The target is an HNH endonuclease from Vibrionaceae.

Target sequence: MLTGTRAVSREDQQALDGQRAKKAKKLSDDSLRARAEKGRKKPSTYQQSTTQYERSVWVAEYAKRLANGICQLCLQPAPFENAKGVSYLETHHIVWLAKCGEDTIANTVALCPNCHKKMHIVDDKKDVEILQQRAKPLGDGA

Starting nanobody (VHH), numbered sequentially rather than by an antibody scheme: QVQLQESGGGLVQAGGSLRLSCAASGSITSINPMGWYRQAPGKQREFVAISYRGETYYAGSVKGRFTISRDNAKNTVYLQMNSLEPEDTAVYYCNVFIGGRKYWGQGTQVTVSA

All structures and binding outcomes that follow come from computation, and none has been measured.

## Candidate 1: Tyr52 to His

Tyr52, in the nanobody's CDR2, hydrogen-bonds to the backbone of target Leu66 and rests against target Ala67 and Ile70. With histidine in its place, the candidate is predicted to bind more tightly and becomes the baseline. His52 makes the same contacts, so they do not explain the gain, although the smaller ring may fit more comfortably.

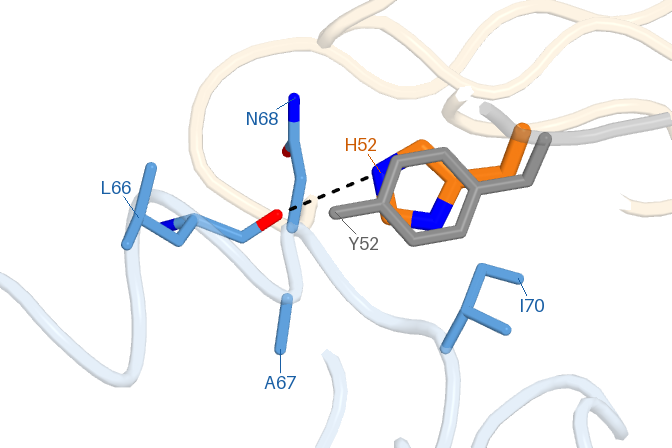
Tyr52 to His beside target Leu66, Ala67, Asn68 and Ile70, with the old side chain gray, the new one orange and target residues blue. Here and below, any dashes link polar atoms that lie close in one sampled model; the discussion ignores those that don't recur across predictions.

## Candidate 2: Ile50 to Val, Gly100 to His

Ile50 in CDR2 lies against target Ile70, while Gly100 in CDR3 uses its backbone to hydrogen-bond with target Asn68 and Ser87. The double mutant comes out far behind in the prediction, and the baseline stands. No reliable binding geometry emerges. A shorter hydrophobic side chain at 50 or a new ring at 100 could be responsible.

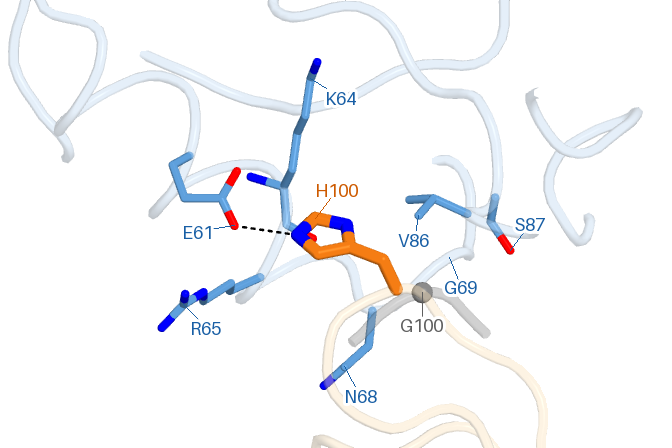
Gly100 to His among target Lys64, Asn68, Val86 and Ser87.

## Candidate 3: Ile31 to Asp, Phe97 to His

Ile31 in CDR1 touches target Leu66, and Phe97 in CDR3 covers target Asn68, Gly69, Ile70 and Pro77. Making both positions polar gives a candidate predicted to bind more weakly, so neither mutation is kept.

Asp31 reaches target Leu138 and the Gly139 backbone but leaves Leu66. His97 adds a hydrogen bond to the target Asn68 backbone but gives up Pro77. Binder His52 also loses its bond to target Leu66. The new polar contacts probably fail to repay what is lost.

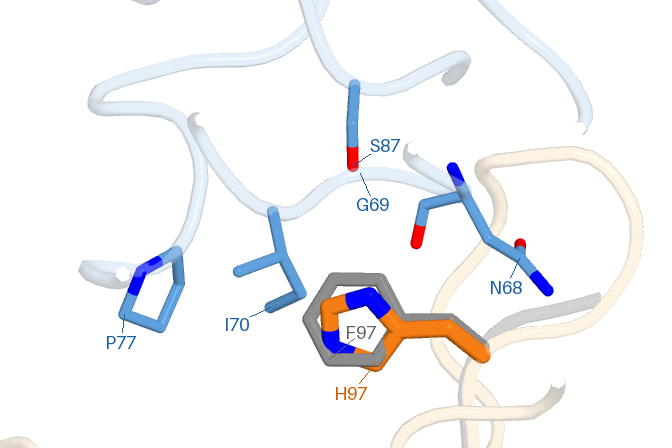
Phe97 to His beside target Asn68, Gly69, Ile70 and Pro77.

## Candidate 4: Gly100 to Tyr

This mutation adds a large aromatic ring where the glycine backbone bonds to target Asn68 and Ser87. The candidate is predicted to bind far more weakly and is set aside. It cannot be placed on the target with confidence, and here a single mutation is the cause. The rigid ring may prevent this loop from approaching closely enough to form its backbone bonds.

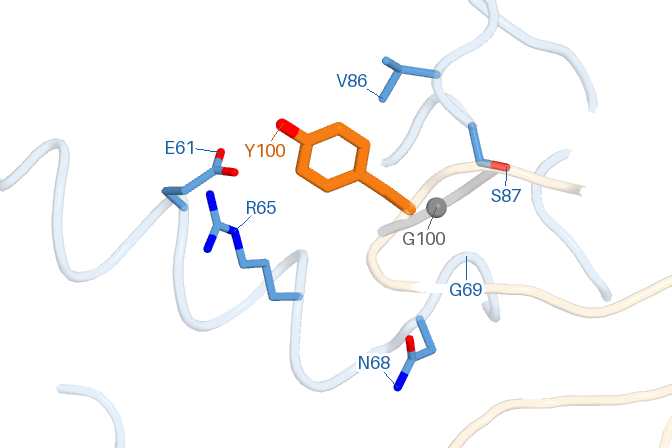
Gly100 to Tyr near target Glu61, Arg65, Asn68 and Ser87.

## Candidate 5: Ile31 to Asp, Arg53 to Gly

Ile31 contacts target Leu66, while Arg53 in CDR2 bonds to the backbone of target Arg134 and Lys136 and leans on Leu138. The prediction puts this pair far behind, leaving the baseline unchanged.

Gly53 makes no lasting contact, Asp31 keeps only its backbone bond to target Asn68, and binder His52 loses its bond to target Leu66. A new contact between binder Tyr37 and target Pro77 does not compensate. Removing the arginine plausibly releases an anchor, though its effect is not isolated.

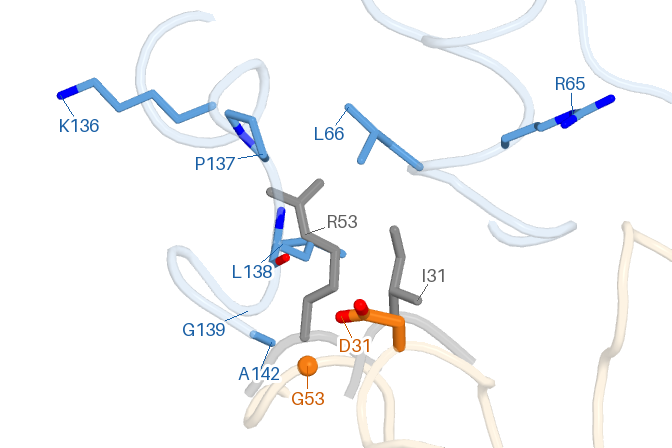
Arg53 to Gly and Ile31 to Asp near target Leu66, Lys136 and Leu138.

## Candidate 6: Glu55 to Trp, Gly100 to Glu

Glu55 in CDR2 forms a salt bridge with target Arg134 and touches Leu75, and Gly100 bonds to target Asn68 and Ser87. Predicted binding is much weaker with these replacements, and both are dropped. No dependable pose is available to inspect. Tryptophan cannot preserve the salt bridge, and a negative charge at 100 may sit poorly near target Glu61.

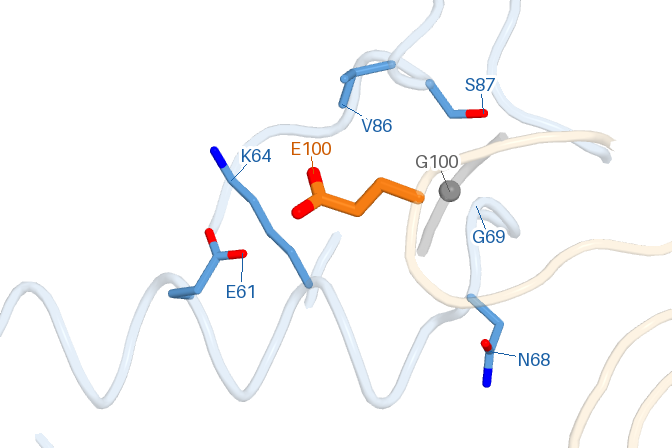
Gly100 to Glu near target Glu61, Lys64, Asn68 and Ser87.

## Candidate 7: Phe97 to Tyr

Tyrosine adds a hydroxyl to the ring that covers target Asn68, Gly69, Ile70 and Pro77. The candidate comes out about level with the baseline in the prediction and is not adopted. Tyr97 retains only the contacts with target Gly69 and Ile70, which suggests that covering these residues is the ring's more important job.

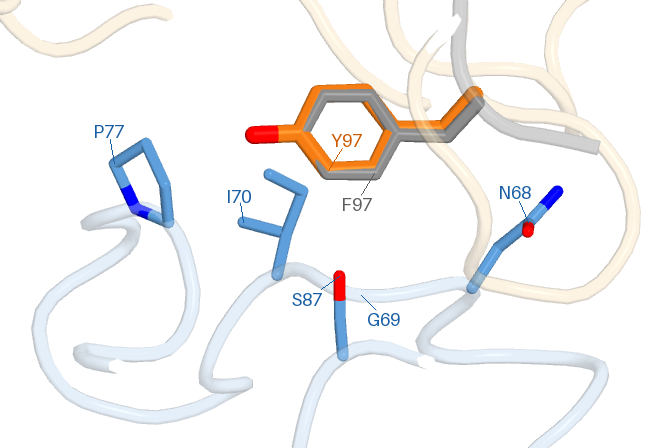
Phe97 to Tyr beside target Asn68, Gly69, Ile70 and Pro77.

## Candidate 8: Arg53 to Val, Tyr57 to His

Both mutations fall in CDR2, where Arg53 bonds to the backbone of target Arg134 and Lys136, and Tyr57 lies along target Leu75 and Gln76, hydrogen-bonding to the latter. This candidate falls behind in the prediction and is discarded.

His57 preserves the tyrosine's contacts and adds a bond to the target Cys74 backbone. Val53, however, touches only target Leu138, and binder His52 and Phe97 also lose hydrogen bonds. The likelier cost is valine, whose side chain has neither the reach nor the hydrogen-bond donors of arginine.

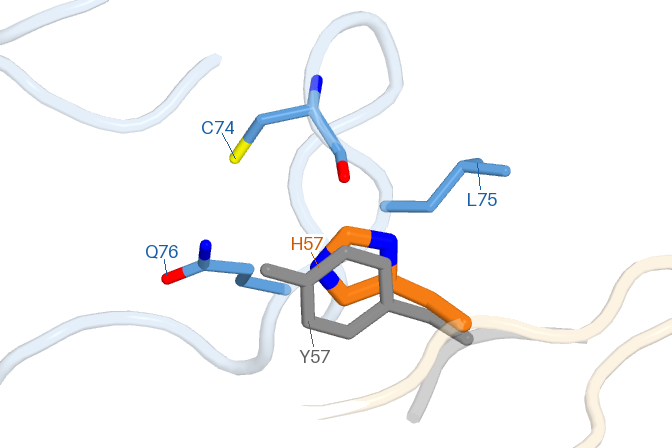
Tyr57 to His beside target Cys74, Leu75 and Gln76.

## Candidate 9: Gly100 to Leu, Arg101 to Ile

Gly100 pairs with the backbone of target Ser87. Its neighbor Arg101 follows the same target loop, bonding to the Lys84 backbone and touching Gly85 and Val86. With hydrophobic residues at both positions, the candidate comes out far behind in the prediction and is not kept. Its placement is too uncertain to assign contacts, but the mutations may loosen the hold of CDR3 on this loop.

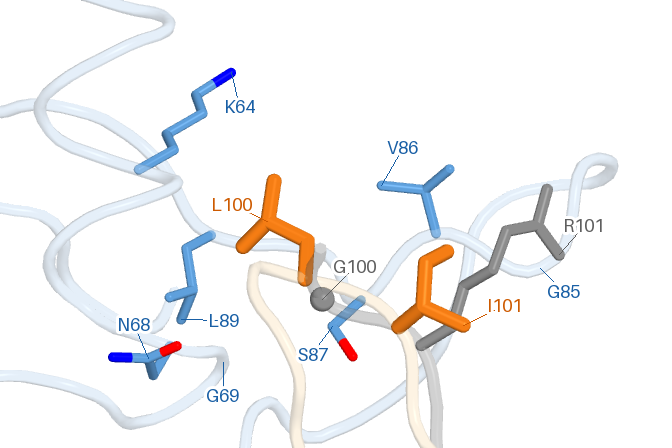
Gly100 to Leu and Arg101 to Ile near target Asn68, Gly85, Val86 and Ser87.

## Candidate 10: Glu55 to Asp, Ile98 to Thr

Glu55 pairs with target Arg134 and touches Leu75, whereas Ile98 in CDR3 only grazes target Asn68. The candidate is predicted to bind far more weakly, so the baseline holds. No convincing bound structure results. Aspartate keeps the charge but may be too short for the salt bridge, or Ile98 may help shape its own loop despite making little target contact.

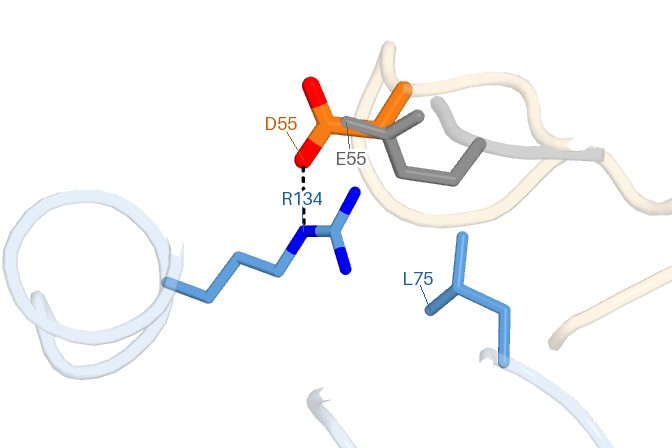
Glu55 to Asp beside target Leu75 and Arg134.

## Candidate 11: Phe97 to Leu, Gly100 to Glu

These mutations replace the ring over target Gly69 and Ile70 and add a charge where the binder backbone meets target Asn68 and Ser87. Together they come out far behind in the prediction, and neither is carried forward. As with the earlier Glu100 candidate, the pose is unreliable. That casts suspicion on the glutamate, but a second mutation accompanies it each time.

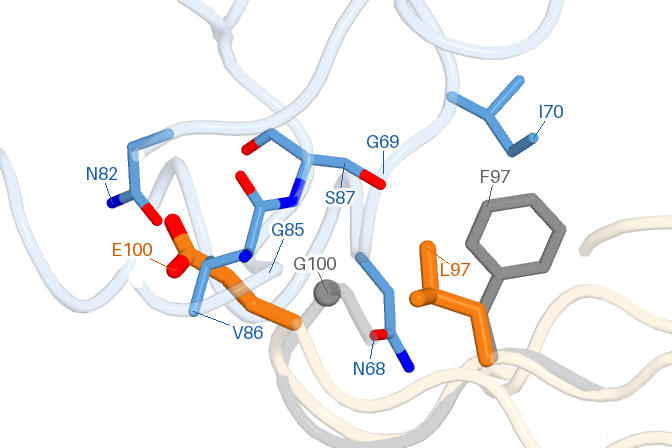
Gly100 to Glu and Phe97 to Leu, overlaid on the baseline's pose, near target Asn68, Ile70, Val86 and Ser87.

## Candidate 12: Ile31 to Asn, Gly99 to Asp

Ile31 and Gly99 both hydrogen-bond to target Asn68 through their backbones, and the isoleucine also touches target Leu66. This pair comes out ahead in the prediction and joins His52 in the baseline.

The backbone bonds survive, while Asn31 trades target Leu66 for contact with Leu138 and a hydrogen bond to the Arg65 backbone. An amide can donate to a backbone carbonyl, as isoleucine and charged aspartate side chains cannot. This may explain the gain, although Asp99 could contribute without adding a contact.

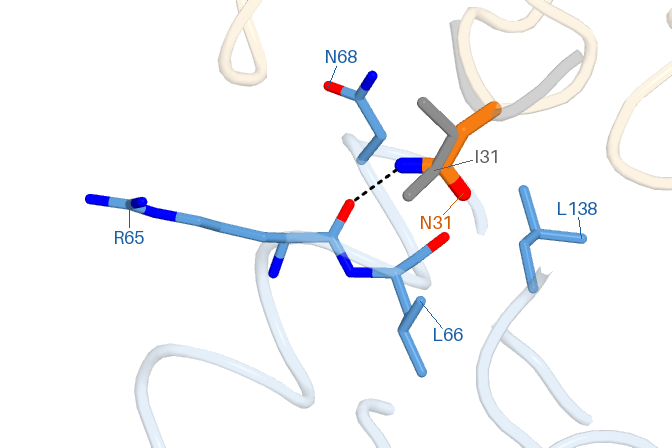
Ile31 to Asn among target Arg65, Leu66, Asn68 and Leu138.

## Candidate 13: Tyr57 to Ser, Gly100 to Gln

Tyr57 lies against target Leu75 and Gln76, and Gly100 offers only its backbone to target Asn68 and Ser87. The candidate is predicted to bind more tightly, and both mutations enter the baseline.

Ser57 touches target Leu75 and bonds to its backbone. Binder Phe47 and Tyr58 gain contacts with target Gln76, as does binder Tyr37 with target Pro77, perhaps because the smaller residue lets the surfaces settle together. Gln100 keeps the backbone bonds and lays its side chain against target Lys64, Asn68 and Val86.

Position 100 can therefore accept a side chain. Flexible, neutral glutamine may suit it, but the surrounding binder has also changed since the earlier substitutions, and neither mutation can claim the gain alone.

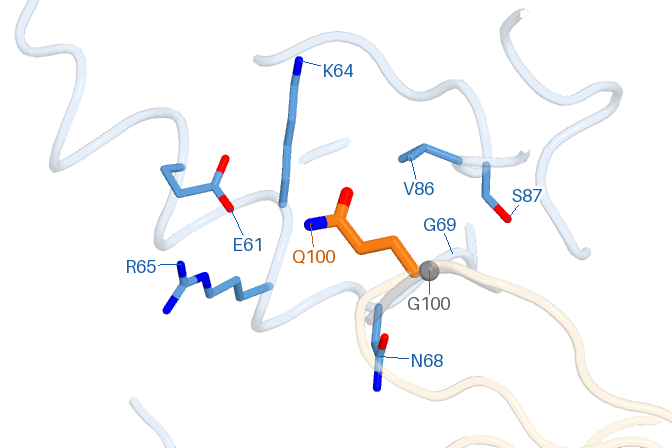
Gly100 to Gln among target Lys64, Asn68, Val86 and Ser87.

## Candidate 14: Asp99 to Glu

Asp99 meets target Asn68 through its backbone, and glutamate lengthens the side chain while keeping its charge. Predicted binding is essentially unchanged, so aspartate stays. Glu99 only brushes target Asn68, and the exact length of the acid seems to matter little here.

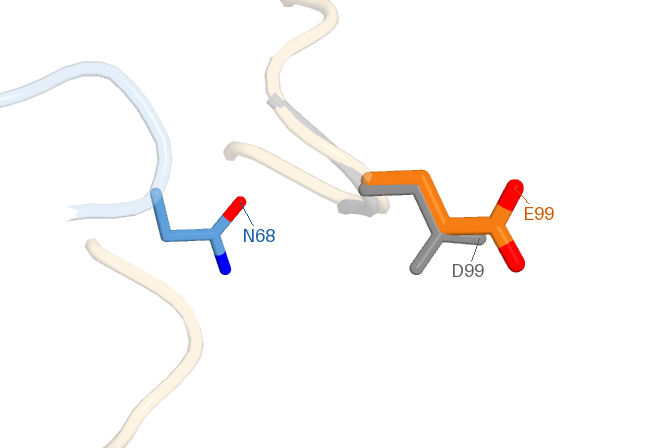
Asp99 to Glu beside target Asn68.

## Candidate 15: Asn31 to Asp, Gln100 to Leu

Asn31 bonds to the target Arg65 backbone and touches Leu138, while Gln100 rests on target Lys64, Asn68 and Val86. Replacing both amides puts the candidate behind in the prediction, and the baseline is retained.

Asp31 keeps only its backbone bond to target Asn68. Leu100 preserves its backbone bonds but no longer reaches target Lys64. The shapes change little, so the missing donor at 31 and the shorter reach at 100 are both plausible costs.

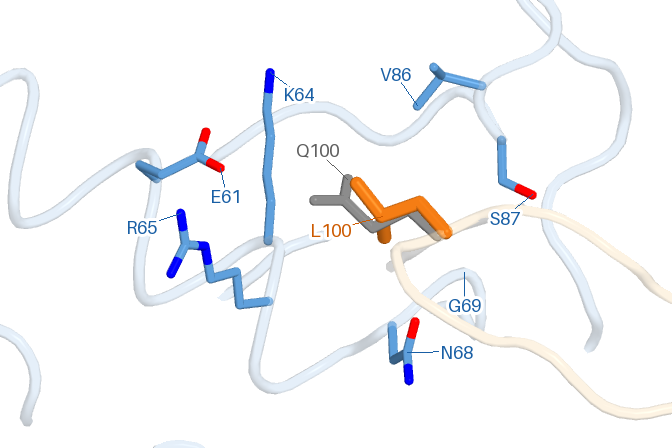
Gln100 to Leu among target Lys64, Asn68, Val86 and Ser87.

## Candidate 16: Ser30 to His, His52 to Glu

Ser30 in CDR1 hydrogen-bonds to target Asp140, and His52 sits against target Ala67 and Ile70. Weaker binding is predicted for this pair, which is not adopted.

His30 finds no stable partner, and Glu52 scarcely meets the target. Binder Asn31 and Arg53 lose hydrogen bonds, while Phe97 and Gln100 gain others. A carboxylate is probably a poor substitute for a ring on this nonpolar patch, although losing the serine's bond may also count.

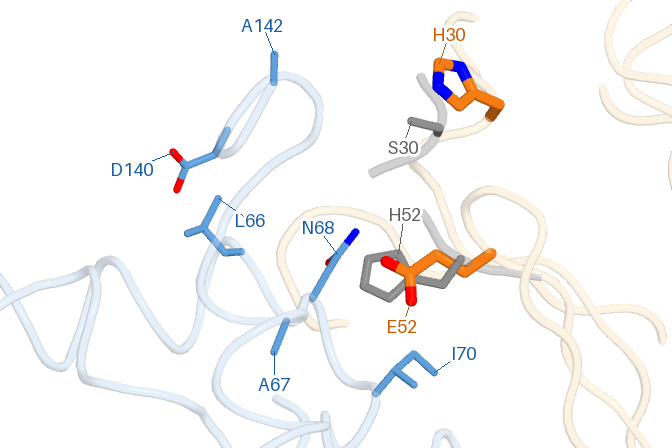
His52 to Glu and Ser30 to His near target Leu66, Ala67, Ile70 and Asp140.

## Candidate 17: Phe97 to Thr, Asp99 to Phe

Phe97 spans target Asn68, Gly69, Ile70 and Pro77, and the backbone of Asp99 bonds to target Asn68. Moving the aromatic ring along CDR3 leaves the candidate behind in the prediction, and the baseline remains.

Thr97 reaches only target Asn68, which Phe99 merely skims, and binder Tyr37 parts from target Pro77. A ring at 99 apparently cannot replace the coverage lost at 97.

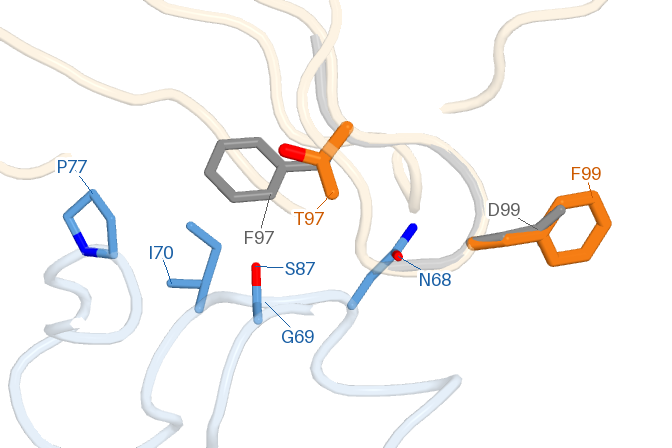
Phe97 to Thr and Asp99 to Phe near target Asn68, Gly69, Ile70 and Pro77.

## The resulting design and the target's preferences

The best design is candidate 13, which carries Ile31 to Asn, Tyr52 to His, Tyr57 to Ser, Gly99 to Asp and Gly100 to Gln. It is predicted to bind far more tightly than the starting nanobody, with moderate confidence in the modelled interface.

Final sequence: QVQLQESGGGLVQAGGSLRLSCAASGSITSNNPMGWYRQAPGKQREFVAISHRGETSYAGSVKGRFTISRDNAKNTVYLQMNSLEPEDTAVYYCNVFIDQRKYWGQGTQVTVSA

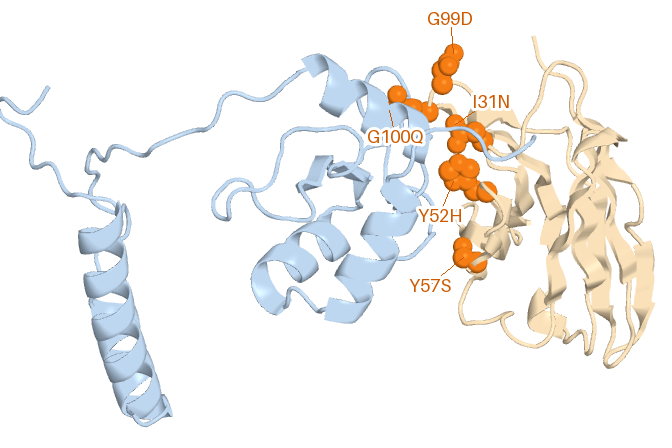
The whole final complex, with the target pale blue, the binder pale orange and side chains that differ from the start as orange spheres.

The predictions favor a binder centered on target Asn68, Gly69 and Ile70. The binder backbone at 31, 99 and 100 hydrogen-bonds to the asparagine, while binder Pro33, Ile50, His52 and Phe97 surround the isoleucine. Histidine is preferred to tyrosine at 52, and phenylalanine and tyrosine serve about equally at 97.

Around this center, the evidence comes mostly from paired mutations and is less certain. It favors side chains that can bond to the target's backbone: a neutral amide at 31, a small hydroxyl at 57, and long arginines at 53 and 101. It also supports glutamate at 55 to reach target Arg134, serine at 30 for target Asp140, either acid at 99, and glutamine at 100 alongside the other retained mutations.

The designs that fare worse suggest avoiding aspartate at 31, an acid at 52, short side chains at 53, replacement of Glu55, and smaller residues at 97. Position 100 calls for particular care, since every candidate with a ring or glutamate there falls far behind in the prediction.